# Mutating a nanobody against a DUF7716 protein

The target is a DUF7716 domain-containing protein from Rhodobacterales: MIDTTLGDIMENLDRFSWKDWVFIQIEEKISSSSRCLVIDTNEAELGSDNFTPLAAERLGMKEFLSIQDLQGVLKYLAHYQTNASTAAKCAAATYYFEYDAFMPSEMLNRAGFAGGSNS

The starting nanobody, numbered sequentially along its chain: EVQLQASGGGLVQAGGSLRLSCAASRSISGLLYLGWYRQAPGKQRELVASISRPRGPNYPDSVKGRFAISRDNAENTVYLQMNSLKPEDTAVYYCNTIDKYYNSFWGQGTQVTVSS

Folding the sequences together gives this model.
């Protein structure tokens, strides 16, 4: 179990196992400073809902995305921006969580993210 | 909001089988959790099978190897196959879902009665 921030996760995805899941306060505005737990859910003790890992439940955290999901988000983002900012990476992850779809390139360009590649 | 309708209960002799169905009013492919619970008279509601995105099917020891949860995303239906039924499996069975915002929805119960 790793206790860190969303920004740290998005900048260091290669340090996490693809099968692990990220837990976060979904009721709060999600940003690069949002606290996260990264949990191997296959081995985690479950909380009272028979679903959420006990460690996440104790912190009022809920399921966000898997590391594998986040790897896909960054792979898609890199198609359009080679130097995406941490904020852009977190925004792309949050969009994927909300819409079950990758953030469109036009939203990426309007947000003024670093790099500016439109390929 | 998800509306759930459980069906397929009935009377069966010990050793028999039943398949319960839980039909959802909308797509189940985006739900975080699909579960079956049961409540016998005078007892608390207990989990008997679940599926979640981070985990495959999960069962308590009391039913493991006898019960199997599955889903059909095209039909928006969750199933519970119950084999080798015992009188102690007699209960009202309920289905439950949790969406990605952690809203919980429950179906109406379906009675399962296992005679000895």
């Amino acid at each position: 179990m790793i206790d860190t921030t969303l920004g740290d996760i998005m900048e260091n995805l290669d340090r996490f196992s693809w099968k692990d899941w990220v837990f976060i306060q979904i009721e709060e505005k999600i940003s690069s400073s949002s606290r996260c737990l990264v949990i191997d859910t296959n081995e985690a003790e479950l909380g009272s809902d028979n679903f959420t890992p006990l460690a996440a439940e104790r912190l009022g955290m809920k399921e966000f995305l898997s590391i594998q999901d986040l790897q896909g988000v960054l792979k898609y983002l890199a198609h359009y921006q080679t130097n995406a900012s941490t904020a852009a990476k977190c925004a792309a992850a949050t969009y994927y969580f909300e819409y079950d779809a990758f953030m469109p390139s036009e939203m990426l360009n309007r947000a003024g993210f670093a790099g500016g590649s439109n390929s | 909001e998800v509306q759930l309708q459980a069906s397929g209960g009935g009377l069966v002799q010990a050793g028999g089988s039943l398949r319960l169905s839980c039909a959802a009013s909308r797509s189940i492919s985006g739900l975080l959790y699909l579960g079956w619970y049961r409540q016998a008279p005078g007892k608390q509601r207990e989990l008997v099978a679940s599926i979640s995105r981070p985990r495959g099917p999960n069962y308590p020891d009391s039913v493991k190897g006898r019960f199997a949860i599955s889903r059909d995303n095209a039909e928006n239906t969750v199933y519970l196959q119950m084999n080798s039924l015992k009188p102690e499996d007699t209960a009202v069975y309920y289905c439950n879902t949790i969406d990605k915002y952690y809203n919980s929805f429950w179906g109406q119960g379906t009675q399962v009665t296992v005679s000895s």

Every structure and outcome here is computed by a prediction model rather than measured in an assay.

1. What is L32D likely to do to binding? Prediction: Likely diminish it sharply. In the starting design, L32 in the nanobody's CDR1 rests against target F51 and E63. With aspartate there, the model finds no reliable binding pose. A negative charge probably sits poorly between an aromatic ring and another acid. The starting design remains the running best.

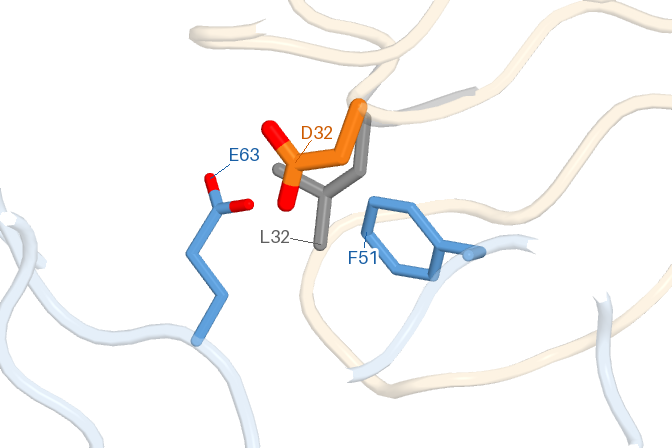
L32D laid onto the starting pose, with the old side chain in gray, the new one in orange and target F51 and E63 in blue. The close-ups each come from a single predicted structure, whose polar contacts are dashed; the discussion ignores those that don't recur across predictions.

2. Is binding preserved in the variant with L32I and Y102F? Prediction: No, it is expected to fall steeply, and neither mutation is kept. Y102 in CDR3 lies against target F51, K62 and E63, and hydrogen bonds to T52 and the E63 backbone. The variant cannot be placed with confidence. Losing the tyrosine hydroxyl is a plausible cause, but this pair does not separate the two mutations.

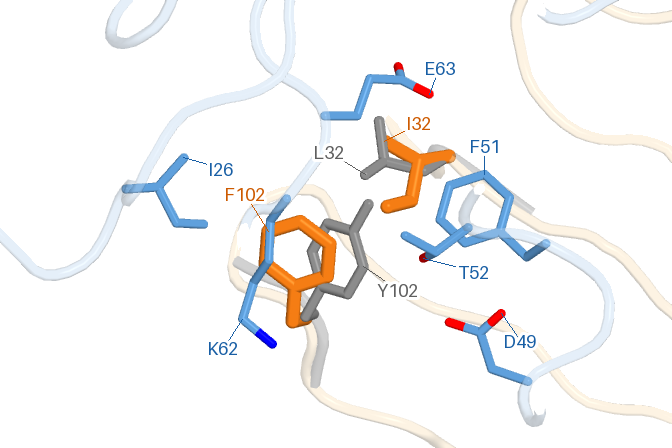
L32I and Y102F laid onto the starting pose, near target F51, T52, K62 and E63.

3. R53T: good idea or bad idea for binding? Prediction: Bad idea; modelled binding drops a long way, so arginine stays. R53 in CDR2 leans on target W21 and forms a salt bridge with target E63. Threonine is probably too short for the first job and lacks the charge for the second, and no convincing complex emerges.

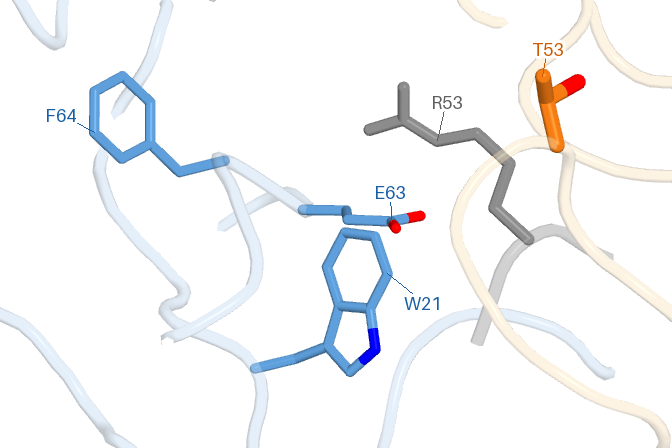
R53T beside target W21, E63 and F64.

4. Does combining L32I with Y102R damage the interface? Prediction: Yes, binding likely suffers, and the pair is set aside. Both original residues touch target F51 and E63, while the variant's pose is too uncertain to read. Arginine might pair with target E63, but it gives up the aromatic ring and could repel target K62. Again, neither mutation can be blamed alone.

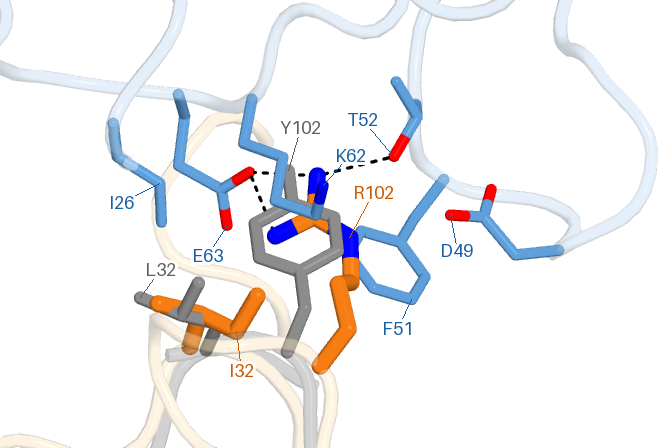
L32I and Y102R with target F51, T52, K62 and E63.

5. What is R53L likely to do to binding? Prediction: Likely weaken it greatly, leaving the running best unchanged. Leucine could in principle cover target W21 as arginine does, but it cannot form the salt bridge to target E63. The model settles on no dependable pose, which suggests that a greasy side chain is not enough here.

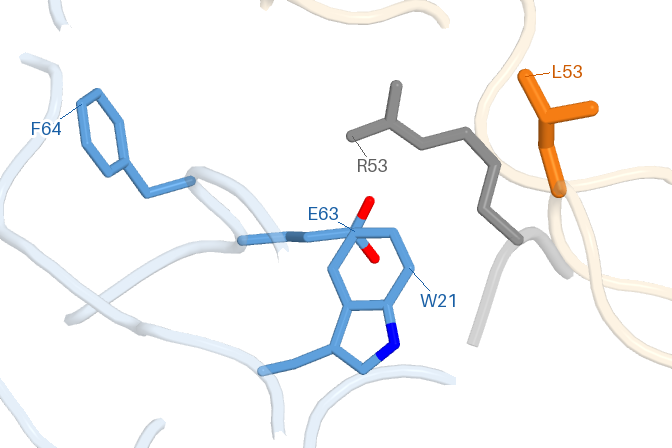
R53L overlaid on the starting pose, with target W21, E63 and F64.

6. Is binding preserved in the Y102N variant? Prediction: No, predicted binding is much reduced, and tyrosine stays. Asparagine can hydrogen bond, but it probably cannot reach target T52 and the E63 backbone, or fill the ring's space beside F51 and K62. The nanobody no longer docks convincingly.

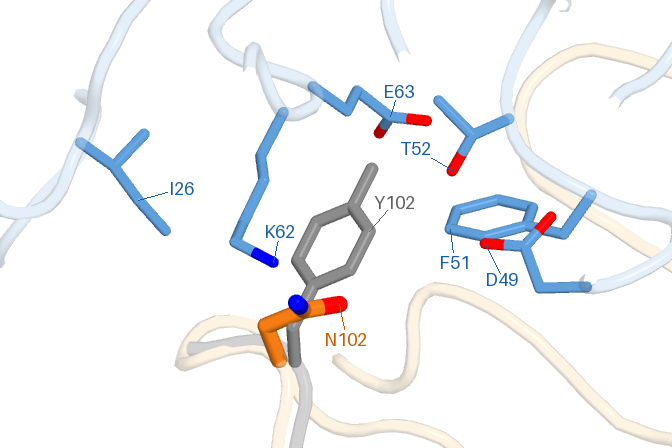
Y102N overlaid on the starting pose, among target F51, T52, K62 and E63.

7. Is S52G a good or a bad idea for binding? Prediction: A bad one, with a large computed loss, so serine is retained. The nanobody's S52, in CDR2, touches target F51. Glycine removes that side chain and may loosen the loop that presents the neighboring R53. With no trustworthy pose for the variant, both explanations are tentative.

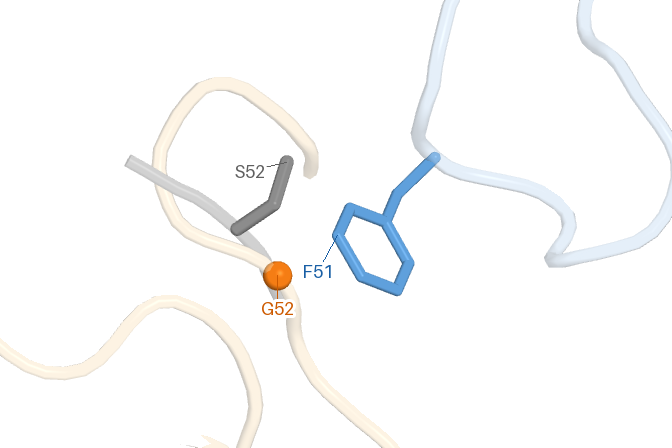
S52G next to target F51.

8. Do P54R and Y101P together damage the interface? Prediction: Yes, binding likely suffers badly, and both are dropped. P54 in CDR2 nestles against target W21, T41 and E63, with a backbone hydrogen bond to T41. Y101 in CDR3 hydrogen bonds to target E98. The variant has no clear placement. Arginine may crowd its site, proline may distort CDR3, or both.

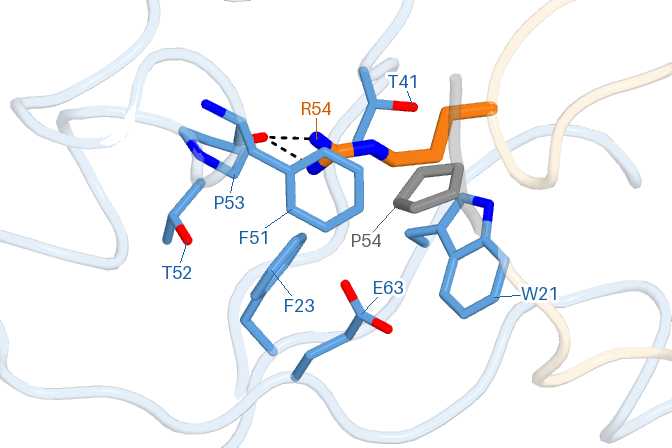
P54R with surrounding target residues, including W21, T41 and E63.

9. What is R53I likely to do to binding? Prediction: Likely diminish it severely, so the starting design still leads. Where arginine engages target W21 and E63, isoleucine yields no credible complex. Threonine, leucine and isoleucine all fare alike, pointing to a need for arginine's reach, its positive charge, or both.

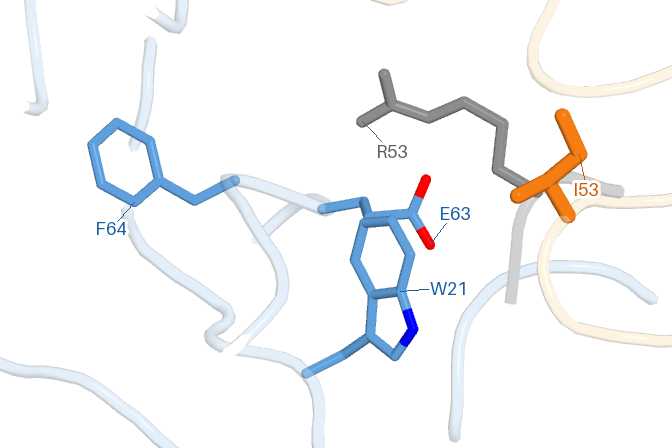
R53I alongside target W21, E63 and F64.

10. Is binding preserved in the P54A variant? Prediction: Preserved and, in the model, greatly improved. This becomes the running best. Alanine keeps proline's contacts with target W21 and T41, including the backbone hydrogen bond, but no longer touches E63. Elsewhere, nanobody R55 now meets target N42 and nanobody I98 meets target F51, while Y102 loses its hydrogen bond to target T52. Removing the rigid proline ring may let CDR2 settle more comfortably.

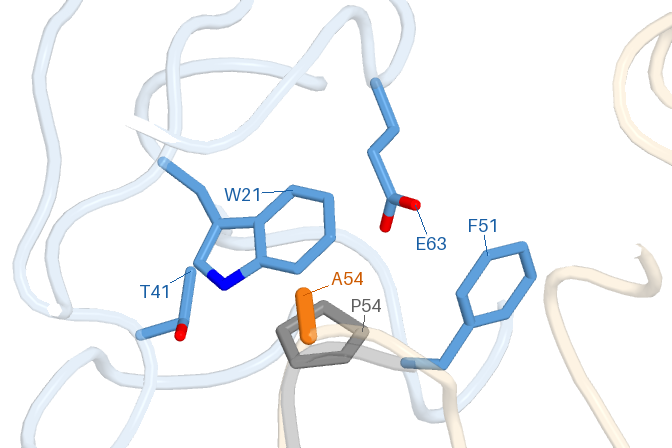
P54A with target W21, T41, F51 and E63.

11. Y33I: good idea or bad idea for binding? Prediction: Neither, really. Modelled binding holds steady against the P54A design, and the mutation is not adopted. At this CDR1 position, isoleucine sits against target F51 just as tyrosine does, so a nonpolar surface may be all that is needed. Nanobody K100 gains contact with target F97, while R55 loses touch with target N42.

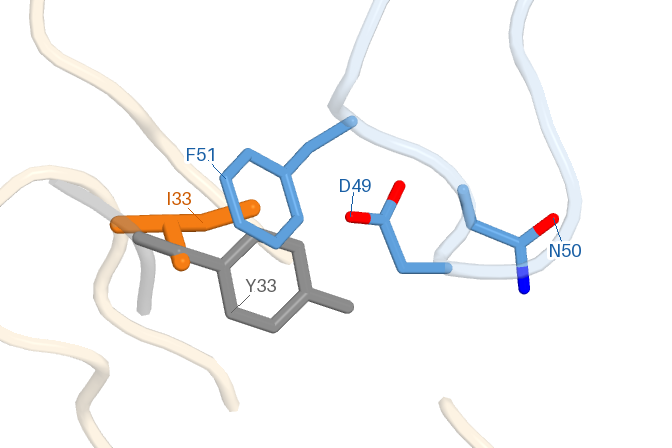
Y33I near target D49, N50 and F51.

12. Does pairing S50D with G56D damage the interface? Prediction: No, binding likely holds about level, and the running best stands. Both sites are in CDR2. Position 50 has no consistent target contact before or after. G56 only grazes target N42, whereas D56 rests against it and adds a backbone hydrogen bond. That gain may be offset, since nanobody R55 parts from N42 and R53 loses a hydrogen bond to the backbone of target F64.

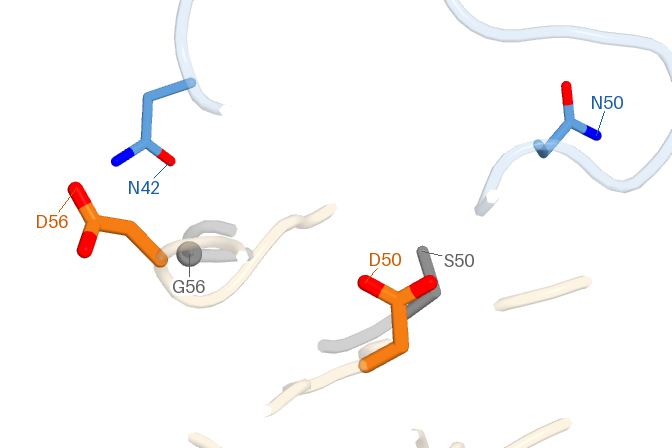
S50D and G56D with target N42 and N50.

13. What are I98V and Y101W together likely to do to binding? Prediction: Likely enhance it, and both join P54A in the running best. In CDR3, the smaller V98 still reaches target F51. W101 trades tyrosine's hydrogen bond to target E98 for packing against target F97, and nanobody R55 loses contact with target N42. A broad indole plausibly suits that aromatic spot on the target's helix, but the credit belongs to the pair.

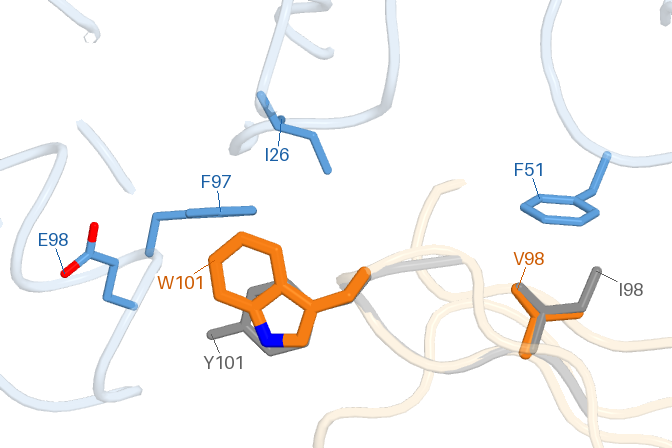
I98V and Y101W with target I26, F51, F97 and E98.

14. Is binding preserved in the Y102L variant? Prediction: No, it is expected to drop heavily, so tyrosine remains. In the running best, Y102 lies against target F51 and K62 and hydrogen bonds to the E63 backbone. Leucine makes no lasting contact with the target. Hydrophobicity alone apparently cannot replace a flat ring with a polar tip.

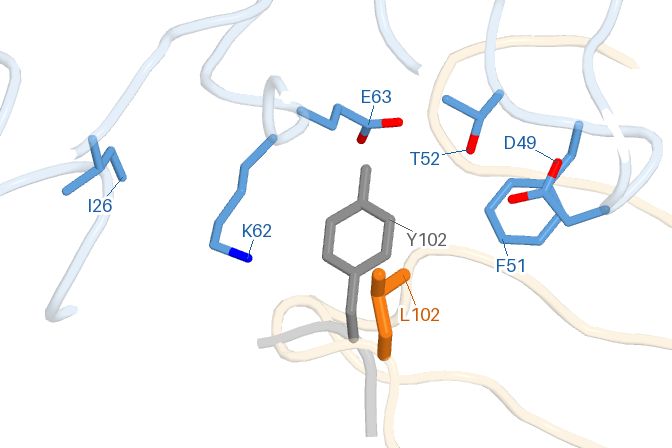
Y102L amid target F51, T52, K62 and E63.

15. Is L32I on its own a good or a bad idea for binding? Prediction: A good one; predicted affinity rises, and it enters the running best. Isoleucine touches target F51 and E63 as leucine does, and the new contacts appear in CDR3. There, Y102 regains its hydrogen bond to target T52 and its packing against target E63, and K100 meets target F97. The different branching may help seat that loop. This suggests that the Y102 mutations drive the losses in variants 2 and 4, although the background now differs.

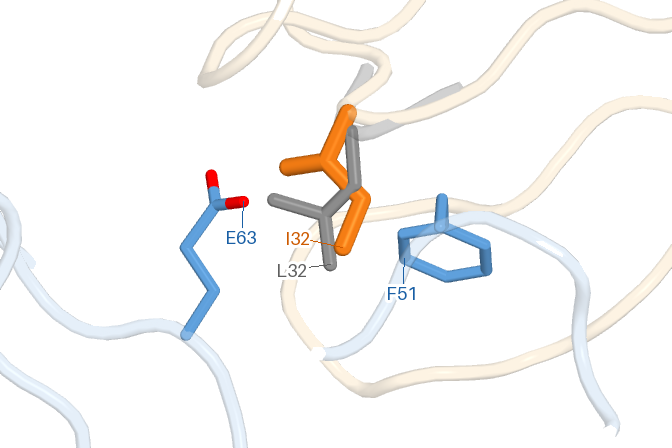
L32I beside target F51 and E63.

16. Does Y102W damage the interface? Prediction: Yes, binding likely suffers greatly, and the mutation is left out. Tryptophan keeps contact with target K62 and reaches F97, but gives up the packing against F51 and E63 and the hydrogen bonds to T52 and the E63 backbone. Nanobody K100 also stops packing against target F97 and E98. The larger ring probably cannot fit where tyrosine does.

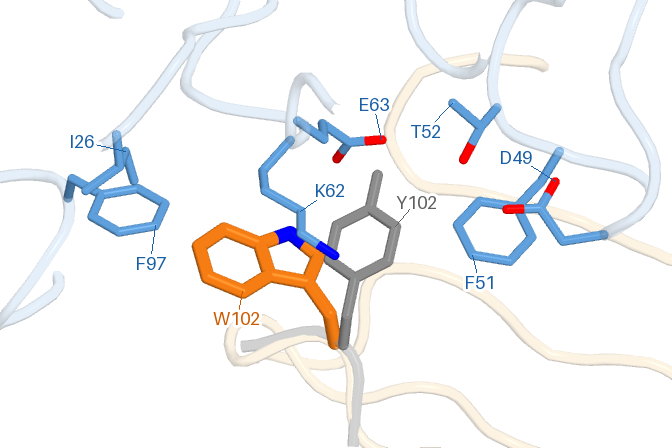
Y102W with target F51, T52, K62, E63 and F97.

The best design overall carries L32I, P54A, I98V and Y101W. Its interface is modelled with confidence, and it is predicted to bind far better than the starting nanobody.

Its sequence: EVQLQASGGGLVQAGGSLRLSCAASRSISGLIYLGWYRQAPGKQRELVASISRARGPNYPDSVKGRFAISRDNAENTVYLQMNSLKPEDTAVYYCNTVDKWYNSFWGQGTQVTVSS

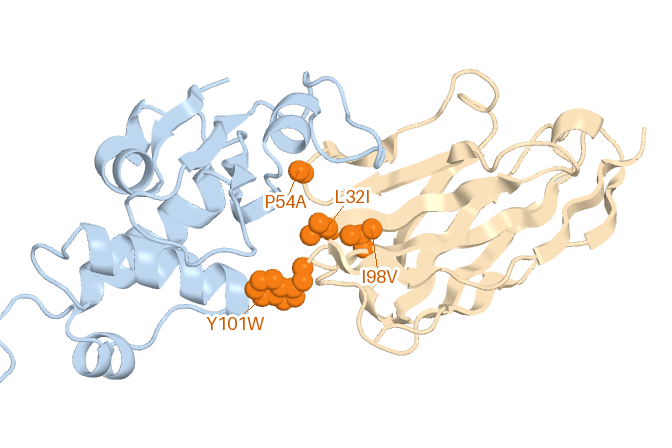
The final complex, with the target in pale blue, the nanobody in pale orange and the mutated side chains as orange spheres.

So what does this target want from a binder? The predictions favor tyrosine at nanobody position 102 and arginine at 53, both engaging target E63. Y102 combines ring packing against target F51 and K62 with hydrogen bonds to T52 and the E63 backbone. R53 supplies the salt bridge, rests on target W21 and hydrogen bonds to the F64 backbone.

Around them, the predictions favor nonpolar cover for target F51: isoleucine at 32, tyrosine or isoleucine at 33, and valine at 98. That valine is tested only together with tryptophan at 101, which lies against target F97 and E98. Beside target W21 and T41, position 54 does much better with alanine than with proline. The final model also has K100 forming a salt bridge with target D100, R55 bonding to the backbone of target T41 and A44, and framework Y37 and L47 meeting target N50, though no variant tests these positions.

The predictions argue against an acid at 32, glycine at 52, shorter uncharged side chains at 53, and P54R combined with Y101P. They also disfavor every variant that replaces Y102, even with another aromatic ring.